# Reading a Two-Helix Binder Against a Putative Pre-16S rRNA Nuclease

The target is a putative pre-16S rRNA nuclease from Pseudomonadota. The surface the binder covers has two faces. One is made of helices: Ala110, Phe111 and Gln114 on one stretch, and Lys132, Ile133, Thr136, Thr139, Leu140, Gln143 and Asp147 on another. The other is an edge of strand and loop running from Val28 through Asn30 and Leu35 to Pro38, with Arg13 close by. The patch is largely greasy, with charges at its margins.

Target sequence: MPTRNPQTLPAGRWLALDIGTKRTGMAVSNSARTLATPKGSTDKLQNLDWDALKAEGITAVVIGFPLNMDGTEGPSTDRARSAADWVEKNTGLPTCLTDERLTSHQAEQAFSQQRTQGSRQTRASKKDSVGKIDATAATLILQATLDRLA

The binder is a 79-residue minibinder. Its helix 1 lies along the target's helices, while helix 2 and the loop after it meet the strand edge.

Starting design: HELTPEEREEQRFLYLLFRITAMEKMRRMARRGYSDDDMRRYLREAAAFMREEGNDPGIGEADLEAVFQEFLERERAAQ

Modelled complex:
């Protein structure tokens, strides 16, 4: 069962997921769990090399839990729950569903403003920027989680 | 060495990510009584970790110091 309390997760590197409708953004921590950085994105969790991730020191998965601002759930939280369940059943790694409402808001605002400065990007470049945004969101989610524990 | 437009865009996103997370972390460190040198060390460690993971934000020691000085200016203005 996914936890809501990251304090219960094992030591090691953590992988964070930001579950989208088409792409999942990813971030990883260092082994000391003080720093997070982008890892990329994927369209399907089963396409990841989970054995390689474990070999690289991943011991737990943090998954963004995108509640509505009024605290209610919806399709986005349903996807996050399904992803957490899939990860636990298919990889054996423990998972944490973490509230991302206020933590990522300022960062998304800043990136949105900078994206308008680059609004003349091509369609392909825009697609790549969306993938970076998803990985960026996963990074912010993970970093906020790590900062809360320190 | 000149970066492609795609490489410049990626480096810009990584720099923004570094700066946003570093400002928040340093604010927390300052409130817990960490020294200026502790925060500078954090900045170097964060940039190094990003580079180790293939996420080079394109910043050197002068840029790290500039980010730290910006943090100090913001903290003074907030008081």
């Amino acid at each position: 069962m996914p936890t809501r309390n990251p304090q219960t997760l094992p030591a090691g590197r953590w992988l964070a997921l930001d579950i989208g409708t088409k792409r999942t953004g990813m971030a990883v921590s260092n082994s000391a769990r003080t720093l997070a950085t982008p890892k990329g994105s994927t369209d399907k969790l089963q396409n990841l090399d989970w054995d390689a991730l474990k070999a690289e020191g991943i011991t737990a998965v943090v998954i963004g839990f995108p509640l509505n601002m009024d605290g209610t759930e919806g399709p986005s939280t349903d996807r996050a729950r399904s992803a957490a369940d899939w990860v636990e059943k298919n990889t054996g790694l423990p998972t944490c569903l973490t509230d991302e409402r206020l933590t990522s808001h300022q960062a998304e605002q800043a990136f949105s403003q900078q994206r308008t400065q680059g609004s003349r990007q091509t369609r392909a470049s825009k697609k790549d920027s969306v993938g970076k945004i998803d990985a960026t969101a996963a990074t912010l989610i993970l970093q906020a989680t790590l900062d809360r524990l320190a | 060495h000149e970066l492609t437009p795609e490489e410049r865009e990626e480096q810009r996103f990584l720099y923004l990510l570094f700066r946003i997370t570093a400002m928040e972390k340093m604010r927390r460190m300052a409130r817990r009584g960490y020294s200026d040198d502790d925060m500078r060390r954090y900045l170097r460690e964060a940039a190094a970790f990003m580079r180790e993971e293939g996420n080079d934000p394109g910043i050197g020691e002068a840029d790290l110091e500039a980010v730290f000085q910006e943090f100090l200016e913001r903290e003074r203005a907030a008081q």

Structures and binding outcomes alike are computed here, not measured. Each design is compared with the incumbent, the best design so far, which at first is the starting design.

## Leu14Ile + Phe49Ile

Leu14, on helix 1, rests against the target's Pro38. Phe49, on helix 2, covers Ser29, Asn30, Leu35, Ala36 and Thr37. Both become isoleucine.

Does the Leu14Ile + Phe49Ile variant weaken or strengthen the association of the binder with the target?

Prediction: it weakens it, and the incumbent stays.

Ile49 keeps only Asn30 and Leu35, and Ile14 has just a faint contact with Pro38 and Lys132. Binder residue Tyr42 also loses Leu35, and Asn55 loses its hydrogen bond to Thr37. A likely reason is that isoleucine is smaller than phenylalanine and covers less of the strand edge, though the two replacements are not separated.

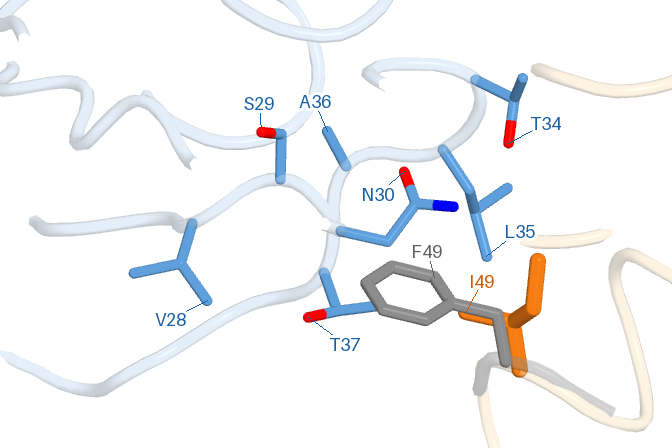
Phe49Ile, with the old side chain in gray, the new one in orange and target residues including Asn30, Leu35 and Thr37 in blue. Each close-up shows one of several predicted models, with close polar atoms joined by dashes; only those that persist from model to model count as bonds in the text.

## Glu10Pro + Leu16Ile + Ala46Gln

Glu10, early in helix 1, forms a salt bridge with the target's Lys132. Leu16, on the same helix, touches Phe111 and Gln114. Ala46, on helix 2, only grazes Leu35.

If Glu10Pro + Leu16Ile + Ala46Gln went into the binder, would the complex with the target be more or less stable?

Prediction: about equally stable, so the incumbent is kept.

Pro10 touches nothing steadily, and Ile16 keeps Phe111 but not Gln114. Gln46 gains contact with Leu35, and its side chain hydrogen-bonds to the backbone of Ala36. The whole binder also shifts, bringing Phe13 to Lys132, Leu17 to Thr136 and Ile20 to Leu140, while Leu17 leaves Leu140. Gains and losses may simply offset each other.

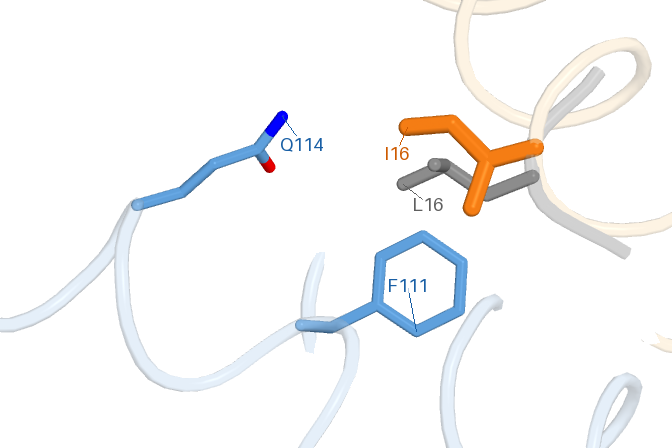
Leu16Ile beside the target's Phe111 and Gln114.

## Arg41Ala + Ala47Leu

Both positions are on helix 2, and neither Arg41 nor Ala47 has a steady contact with the target.

True or false: Arg41Ala + Ala47Leu strengthens binding to the target.

Prediction: true, binding improves. Ala41 and Leu47 are carried forward in a new incumbent.

The new residues don't touch the target either. Elsewhere, Phe13 gains Lys132 and Leu17 gains Phe111, while Asn55 loses its packing against Pro38. These modest shifts don't clearly explain the gain, and nothing shows which replacement matters.

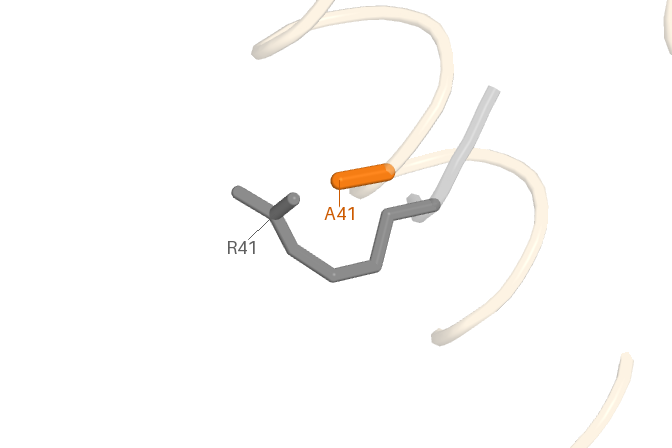
Arg41Ala on helix 2, with no target residue close enough to be drawn.

## Glu53Met + Gly54Ser

Glu53, near the end of helix 2, forms a salt bridge with the target's Arg13 and rests on Thr37. Gly54, in the loop that follows, hydrogen-bonds to Lys132 through its own backbone.

How would Glu53Met + Gly54Ser affect how well the binder recognises the target?

Prediction: recognition suffers badly, and the incumbent stays.

Met53 still touches Thr37 but loses Arg13, and Ser54 has no steady contact. Arg28 gains a salt bridge with Asp147, while Arg32 loses its hydrogen bond to the backbone of Ala150. Methionine has no charge to pair with Arg13, which probably contributes, but the lost Gly54 contact may matter as well.

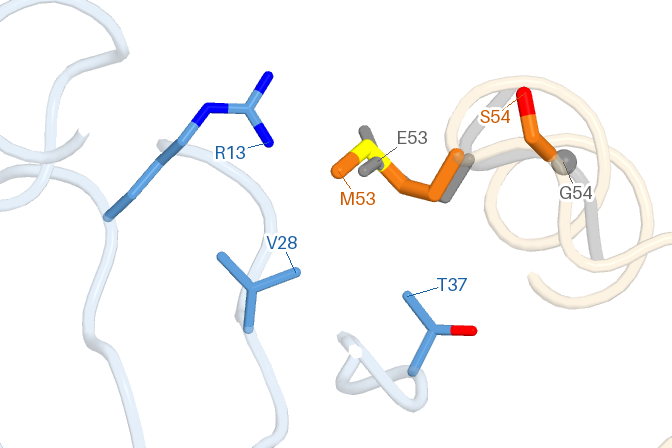
Glu53Met and Gly54Ser near the target's Arg13, Val28 and Thr37.

## Thr21Tyr + Phe49Thr

Thr21, midway along helix 1, touches the target's Gln143. Phe49 still covers the stretch from Ser29 to Thr37.

Does the Thr21Tyr + Phe49Thr variant weaken or strengthen the association of the binder with the target?

Prediction: it weakens it, by a wide margin. The incumbent is unchanged.

The model can't place this variant on the target reliably, so it offers no new contacts to read. Threonine is smaller and more polar than phenylalanine, a plausible handicap against Leu35, but the bulkier Tyr21 could equally be at fault.

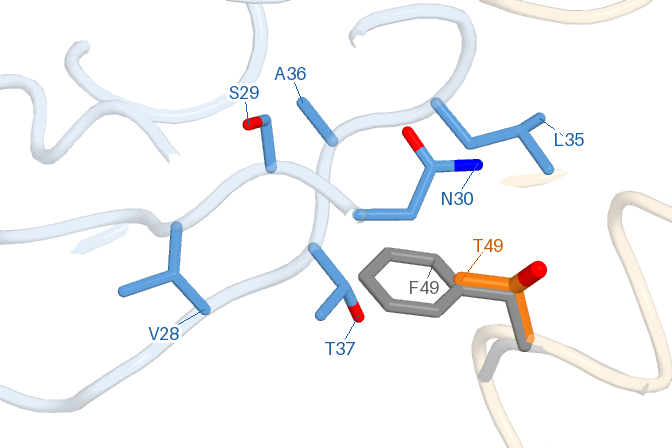
Phe49Thr, laid onto the earlier design's pose, near target residues including Ser29, Leu35 and Thr37.

## Tyr42His + Phe49Val

Tyr42, on helix 2, rests on the target's Leu35, the same residue that Phe49 helps to cover.

If Tyr42His + Phe49Val went into the binder, would the complex with the target be more or less stable?

Prediction: much less stable, so neither replacement is kept.

His42 makes no steady contact, and Val49 holds only Asn30 and Leu35. Asn55 regains Pro38, which evidently doesn't compensate. The likely reason is lost cover around Leu35, since both new side chains are smaller than the old ones.

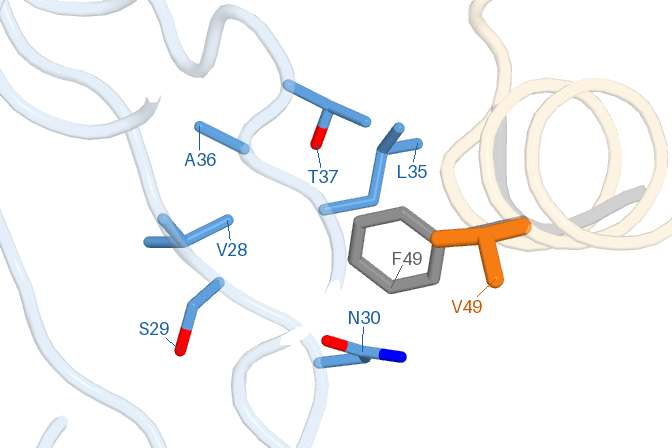
Phe49Val near the target's Asn30, Leu35 and neighbouring strand residues.

## Glu9Pro + Glu24Gln + Phe49Leu

Glu9 and Glu24, both on helix 1, have no steady contact with the target. Phe49 keeps its broad footprint on the strand edge.

True or false: Glu9Pro + Glu24Gln + Phe49Leu strengthens binding to the target.

Prediction: false; binding gets much weaker, and the incumbent stays.

Leu49 is left with Asn30 and Leu35. Gln24 gains a hydrogen bond to Gln106, Asn55 gains Pro38, and Gly54 loses its backbone hydrogen bond to Lys132. Leucine lacks the broad ring of phenylalanine, which fits the smaller footprint, though Pro9 may also disturb helix 1.

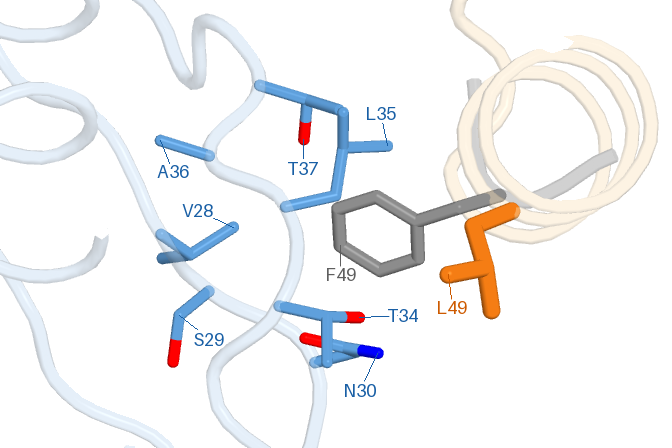
Phe49Leu near target residues including Asn30, Leu35 and Thr37.

## Thr21Gln + Met50Trp

Thr21 touches the target's Gln143. Met50, on helix 2, makes only slight contact with Thr37.

What would Thr21Gln + Met50Trp do to how well the binder recognises the target?

Prediction: recognition improves. Gln21 and Trp50 join Ala41 and Leu47 in a new incumbent.

Gln21 now touches Leu140 as well as Gln143, and Trp50 rests on Thr37 and Pro38. Both side chains hydrogen-bond to the backbone of Ala36. Glu9 gains a hydrogen bond to Ser125, Leu17 gains Thr136 and Arg28 gains a salt bridge with Asp147, while Gly54 loses its bond to Lys132. The larger side chains probably help by reaching more of the target, but their shares can't be separated.

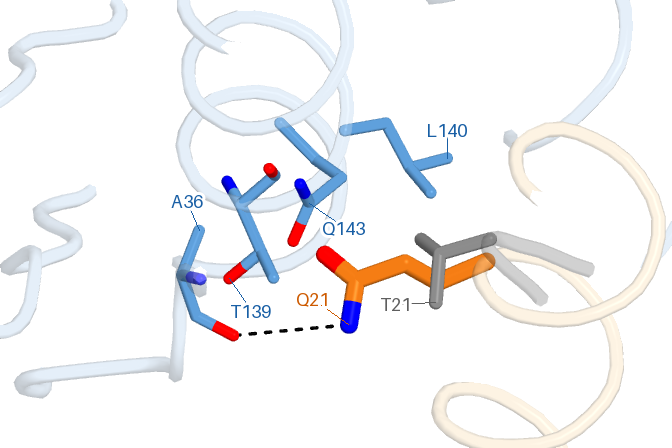
Thr21Gln near the target's Ala36, Thr139, Leu140 and Gln143.

## Leu17Phe + Trp50Thr

Leu17, on helix 1, sits among the target's Pro38, Thr136, Thr139 and Leu140. Trp50 holds Thr37, Pro38 and the backbone of Ala36.

Does the Leu17Phe + Trp50Thr variant weaken or strengthen the association of the binder with the target?

Prediction: it weakens it, so Leu17 and Trp50 stay.

Phe17 gains Phe111 but gives up Pro38 and Thr136, and Thr50 makes only a slight contact with Thr37. Gln21 loses both the Ala36 hydrogen bond and Gln143, and Glu9 trades Ser125 for Ile133. Glu53 gains Val28. Threonine is far smaller than tryptophan, which probably accounts for part of the loss.

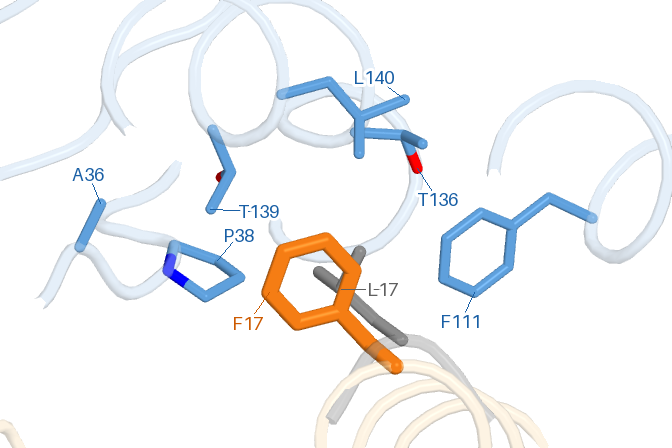
Leu17Phe near target residues including Pro38, Phe111, Thr136 and Leu140.

## Glu10Leu + Arg19His + Glu24Met

All three positions are on helix 1. Glu10 rests on the target's Lys132, Arg19 has no steady contact, and Glu24 just reaches Gln106.

If Glu10Leu + Arg19His + Glu24Met went into the binder, would the complex with the target be more or less stable?

Prediction: more stable. Leu10, His19 and Met24 are carried forward in a new incumbent.

Met24 now sits firmly against Gln106, while Leu10 and His19 make only slight contacts with Ile133 and Gln114. Glu9 loses its bond to Ser125, and Phe13 loses Phe111. Methionine's uncharged side chain may suit the contact with Gln106 better than glutamate does, but the trio was tried only as a set.

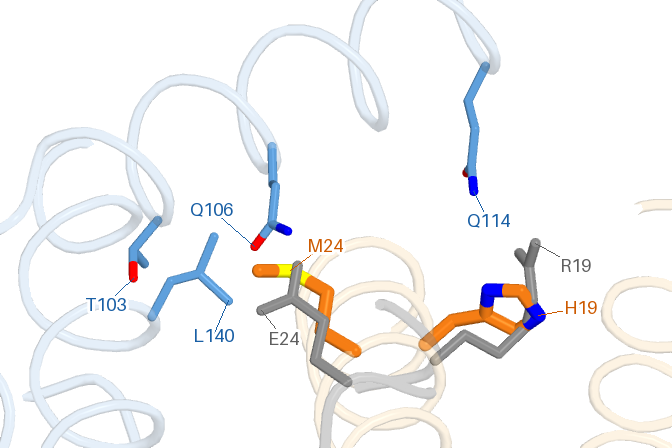
Glu24Met and Arg19His near the target's Thr103, Gln106, Gln114 and Leu140.

## Leu14Tyr + Glu53Leu + Asn55Ile

Leu14 makes a slight contact with the target's Pro38. Glu53 pairs with Arg13 and rests on Thr37. Asn55, in the loop after helix 2, hydrogen-bonds to Thr37, Lys132 and the backbone of Pro38.

True or false: Leu14Tyr + Glu53Leu + Asn55Ile strengthens binding to the target.

Prediction: false; binding gets far weaker, and the incumbent stays.

The variant has no dependable predicted placement, so its contacts can't be read. Leucine can't form Glu53's salt bridge, nor can isoleucine's side chain make Asn55's hydrogen bonds. Either loss could contribute, as could the bulkier Tyr14.

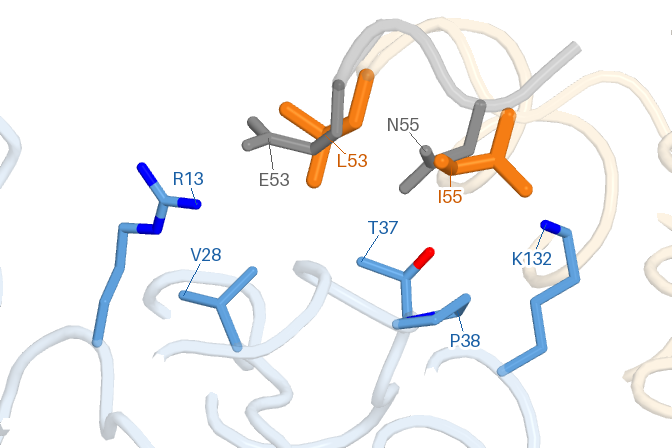
Glu53Leu and Asn55Ile near the target's Arg13, Val28, Thr37, Pro38 and Lys132.

## Glu45Asp + Ala46Met

Glu45 and Ala46 are neighbours on helix 2, and each makes only slight contact with the target's Leu35.

Can you help me understand the effect of Glu45Asp + Ala46Met on how well the binder recognises the target?

Prediction: recognition suffers, and the incumbent is kept.

Met46 actually gains contact with Leu35, while Asp45 stays at its edge. The one recorded loss is Lys25's contact with Gln143. That seems too little to explain the result, so the cause stays open.

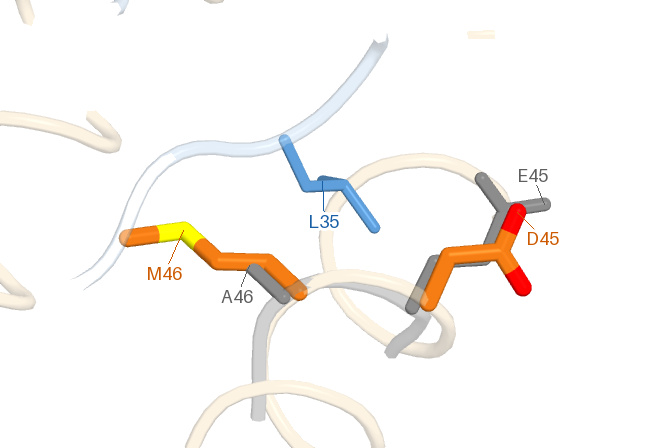
Glu45Asp and Ala46Met beside the target's Leu35.

## Leu17Phe + Phe49Met + Glu53Gln

Leu17 sits among the target's Pro38, Thr136, Thr139 and Leu140. Phe49 covers Ser29 to Thr37, and Glu53 pairs with Arg13.

Does the Leu17Phe + Phe49Met + Glu53Gln variant weaken or strengthen the association of the binder with the target?

Prediction: it weakens it severely, so all three old residues stay.

Phe17 keeps its contacts and adds Phe111. Met49 gains Val28 and loses only Ala36. Gln53 touches Val28 and Thr37 but no longer pairs with Arg13. Phe13 swaps Lys132 for Phe111, Met24 loses Gln106 and Lys25 loses Gln143. Glutamine is neutral, so the missing salt bridge is a plausible part of the loss, though not an isolated one.

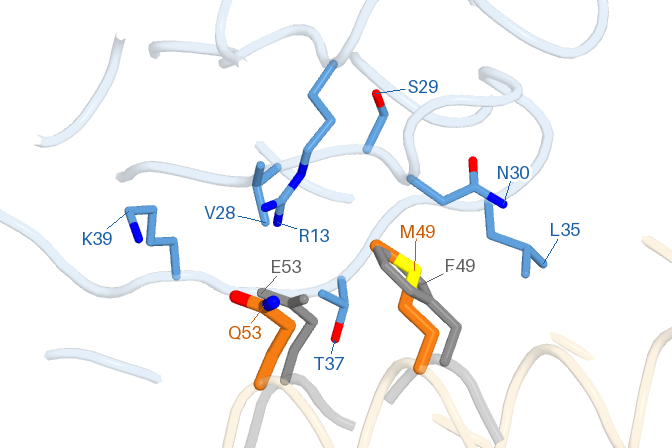
Phe49Met and Glu53Gln near target residues including Arg13, Val28, Leu35 and Thr37.

## Glu6Asp + Ile20Val

Glu6, near the start of helix 1, has no steady contact. Ile20, further along, nestles against the target's Ala110, Phe111, Gln114 and Leu140.

If Glu6Asp + Ile20Val went into the binder, would the complex with the target be more or less stable?

Prediction: about equally stable, and the incumbent is retained.

Val20 touches the same four target residues, and Asp6 remains clear of the surface. Valine is only slightly smaller than isoleucine and just as greasy, which fits the lack of change.

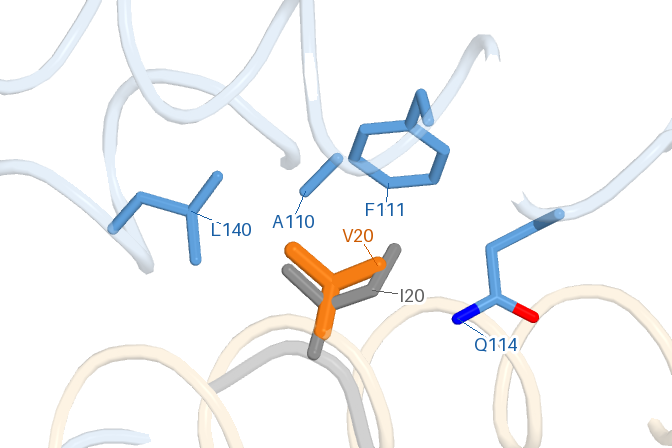
Ile20Val near the target's Ala110, Phe111, Gln114 and Leu140.

## Leu14Met + Ala46Glu

Leu14 and Ala46 make only slight contacts, with the target's Pro38 and Leu35 respectively.

True or false: Leu14Met + Ala46Glu strengthens binding to the target.

Prediction: false; binding gets weaker, and the incumbent stays.

Met14 sits more firmly on Pro38 and Lys132, Glu46 skims Leu35, Ala36 and Gln143, and Lys25 gains a hydrogen bond to the backbone of Thr34. On contacts alone this looks like a gain, so they don't explain the result.

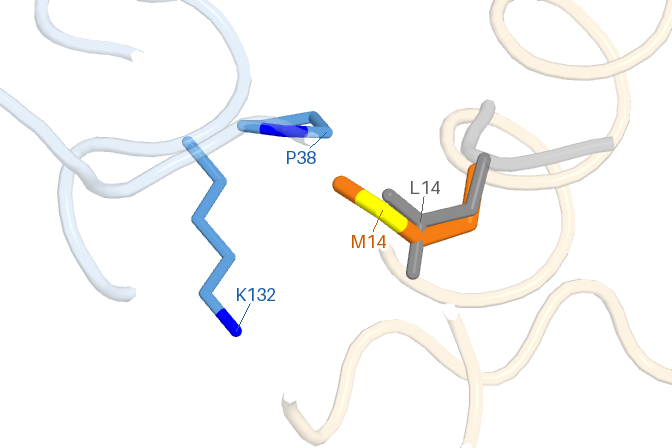
Leu14Met near the target's Pro38 and Lys132.

## Ala22Ser + Arg28Val + Trp50His

Ala22, on helix 1, has no steady contact. Arg28, lower on that helix, forms a salt bridge with the target's Asp147 and touches Ala144. Trp50 holds Thr37, Pro38 and the backbone of Ala36.

How do Ala22Ser + Arg28Val + Trp50His change how well the binder recognises the target?

Prediction: recognition suffers, so none is carried forward.

Val28 loses its contacts, Ser22 gains none, and His50 keeps only Thr37, now with a hydrogen bond. Gln21 gains a hydrogen bond to Gln143, but Phe13 loses Lys132 and Lys25 loses Gln143. Valine has no charge to offer Asp147, a likely contributor alongside the smaller side chain at position 50.

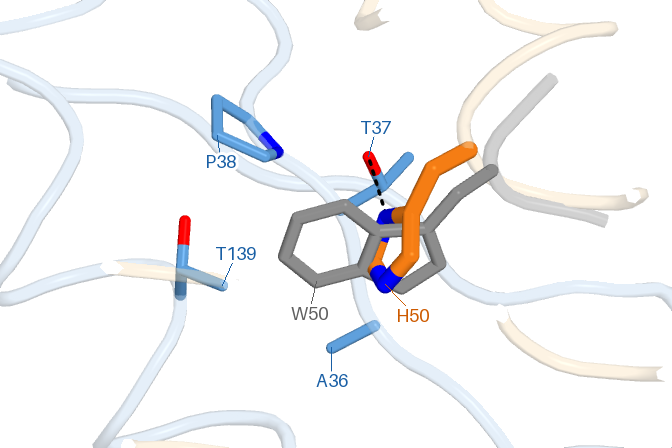
Trp50His near the target's Ala36, Thr37, Pro38 and Thr139.

## Leu10Glu + Asn55Gln

Leu10 makes a slight contact with the target's Ile133. Asn55 hydrogen-bonds to Thr37, Lys132 and the backbone of Pro38.

Does the Leu10Glu + Asn55Gln variant weaken or strengthen the association of the binder with the target?

Prediction: it does neither, and the incumbent stands.

Glu10 makes a slight contact with Lys132, and Gln55 keeps only its packing against Pro38. Phe13 also loses Ile133. The lost hydrogen bonds would suggest a weaker complex, so the contacts don't explain why the prediction holds level.

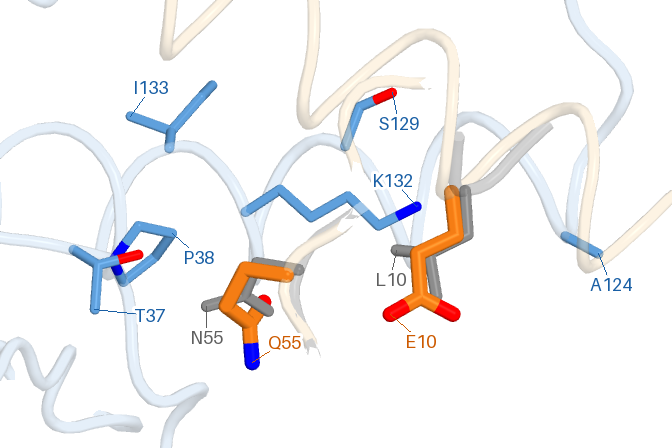
Asn55Gln and Leu10Glu near target residues including Thr37, Pro38, Lys132 and Ile133.

## The final design

The last incumbent is the overall best, and it is predicted to bind far better than the starting design. It carries Glu10Leu, Arg19His, Thr21Gln, Glu24Met, Arg41Ala, Ala47Leu and Met50Trp.

Final design: HELTPEERELQRFLYLLFHIQAMMKMRRMARRGYSDDDMRAYLREALAFWREEGNDPGIGEADLEAVFQEFLERERAAQ

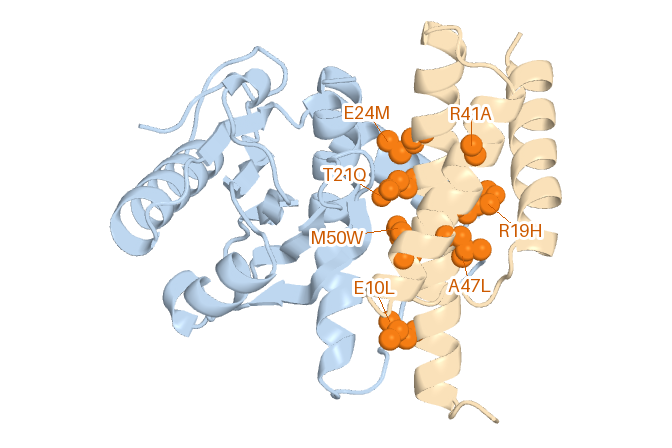
The whole final complex, with the target in pale blue, the binder in pale orange and the side chains that differ from the start as orange spheres.

## What this target wants from a binder

The predictions favor a broad aromatic side chain at position 49, over the target's Ser29 to Thr37 edge. Isoleucine, threonine, valine, leucine and methionine all appear in weaker designs, though always with other replacements. Tryptophan at 50 extends that cover to Pro38. It arrived in a stronger design alongside Gln21, and the designs that swap it for threonine or histidine are weaker.

Position 53 calls for a negative charge facing Arg13. Methionine, leucine and glutamine there all come with large predicted losses, again in company. Arg28 opposite Asp147 looks like a similar pairing, on thinner evidence.

Along helix 1, greasy side chains suit positions 17 and 20, facing Thr139 and Leu140. Valine seems as good as isoleucine at 20, while phenylalanine at 17 appears only in weaker designs. Glutamine at 21 and methionine at 24 belong to stronger designs and reach Gln143 and Gln106.

Some positions look forgiving. Position 10 tolerates several residues, and Asn55Gln costs nothing visible despite its lost hydrogen bonds. Positions 41 and 47 are a reminder that replacements away from the target can accompany a gain that contacts don't explain. What the predictions advise against is shrinking the aromatics on helix 2, neutralising Glu53, or trusting an added contact on its own, as the designs with Met14 and Met46 show.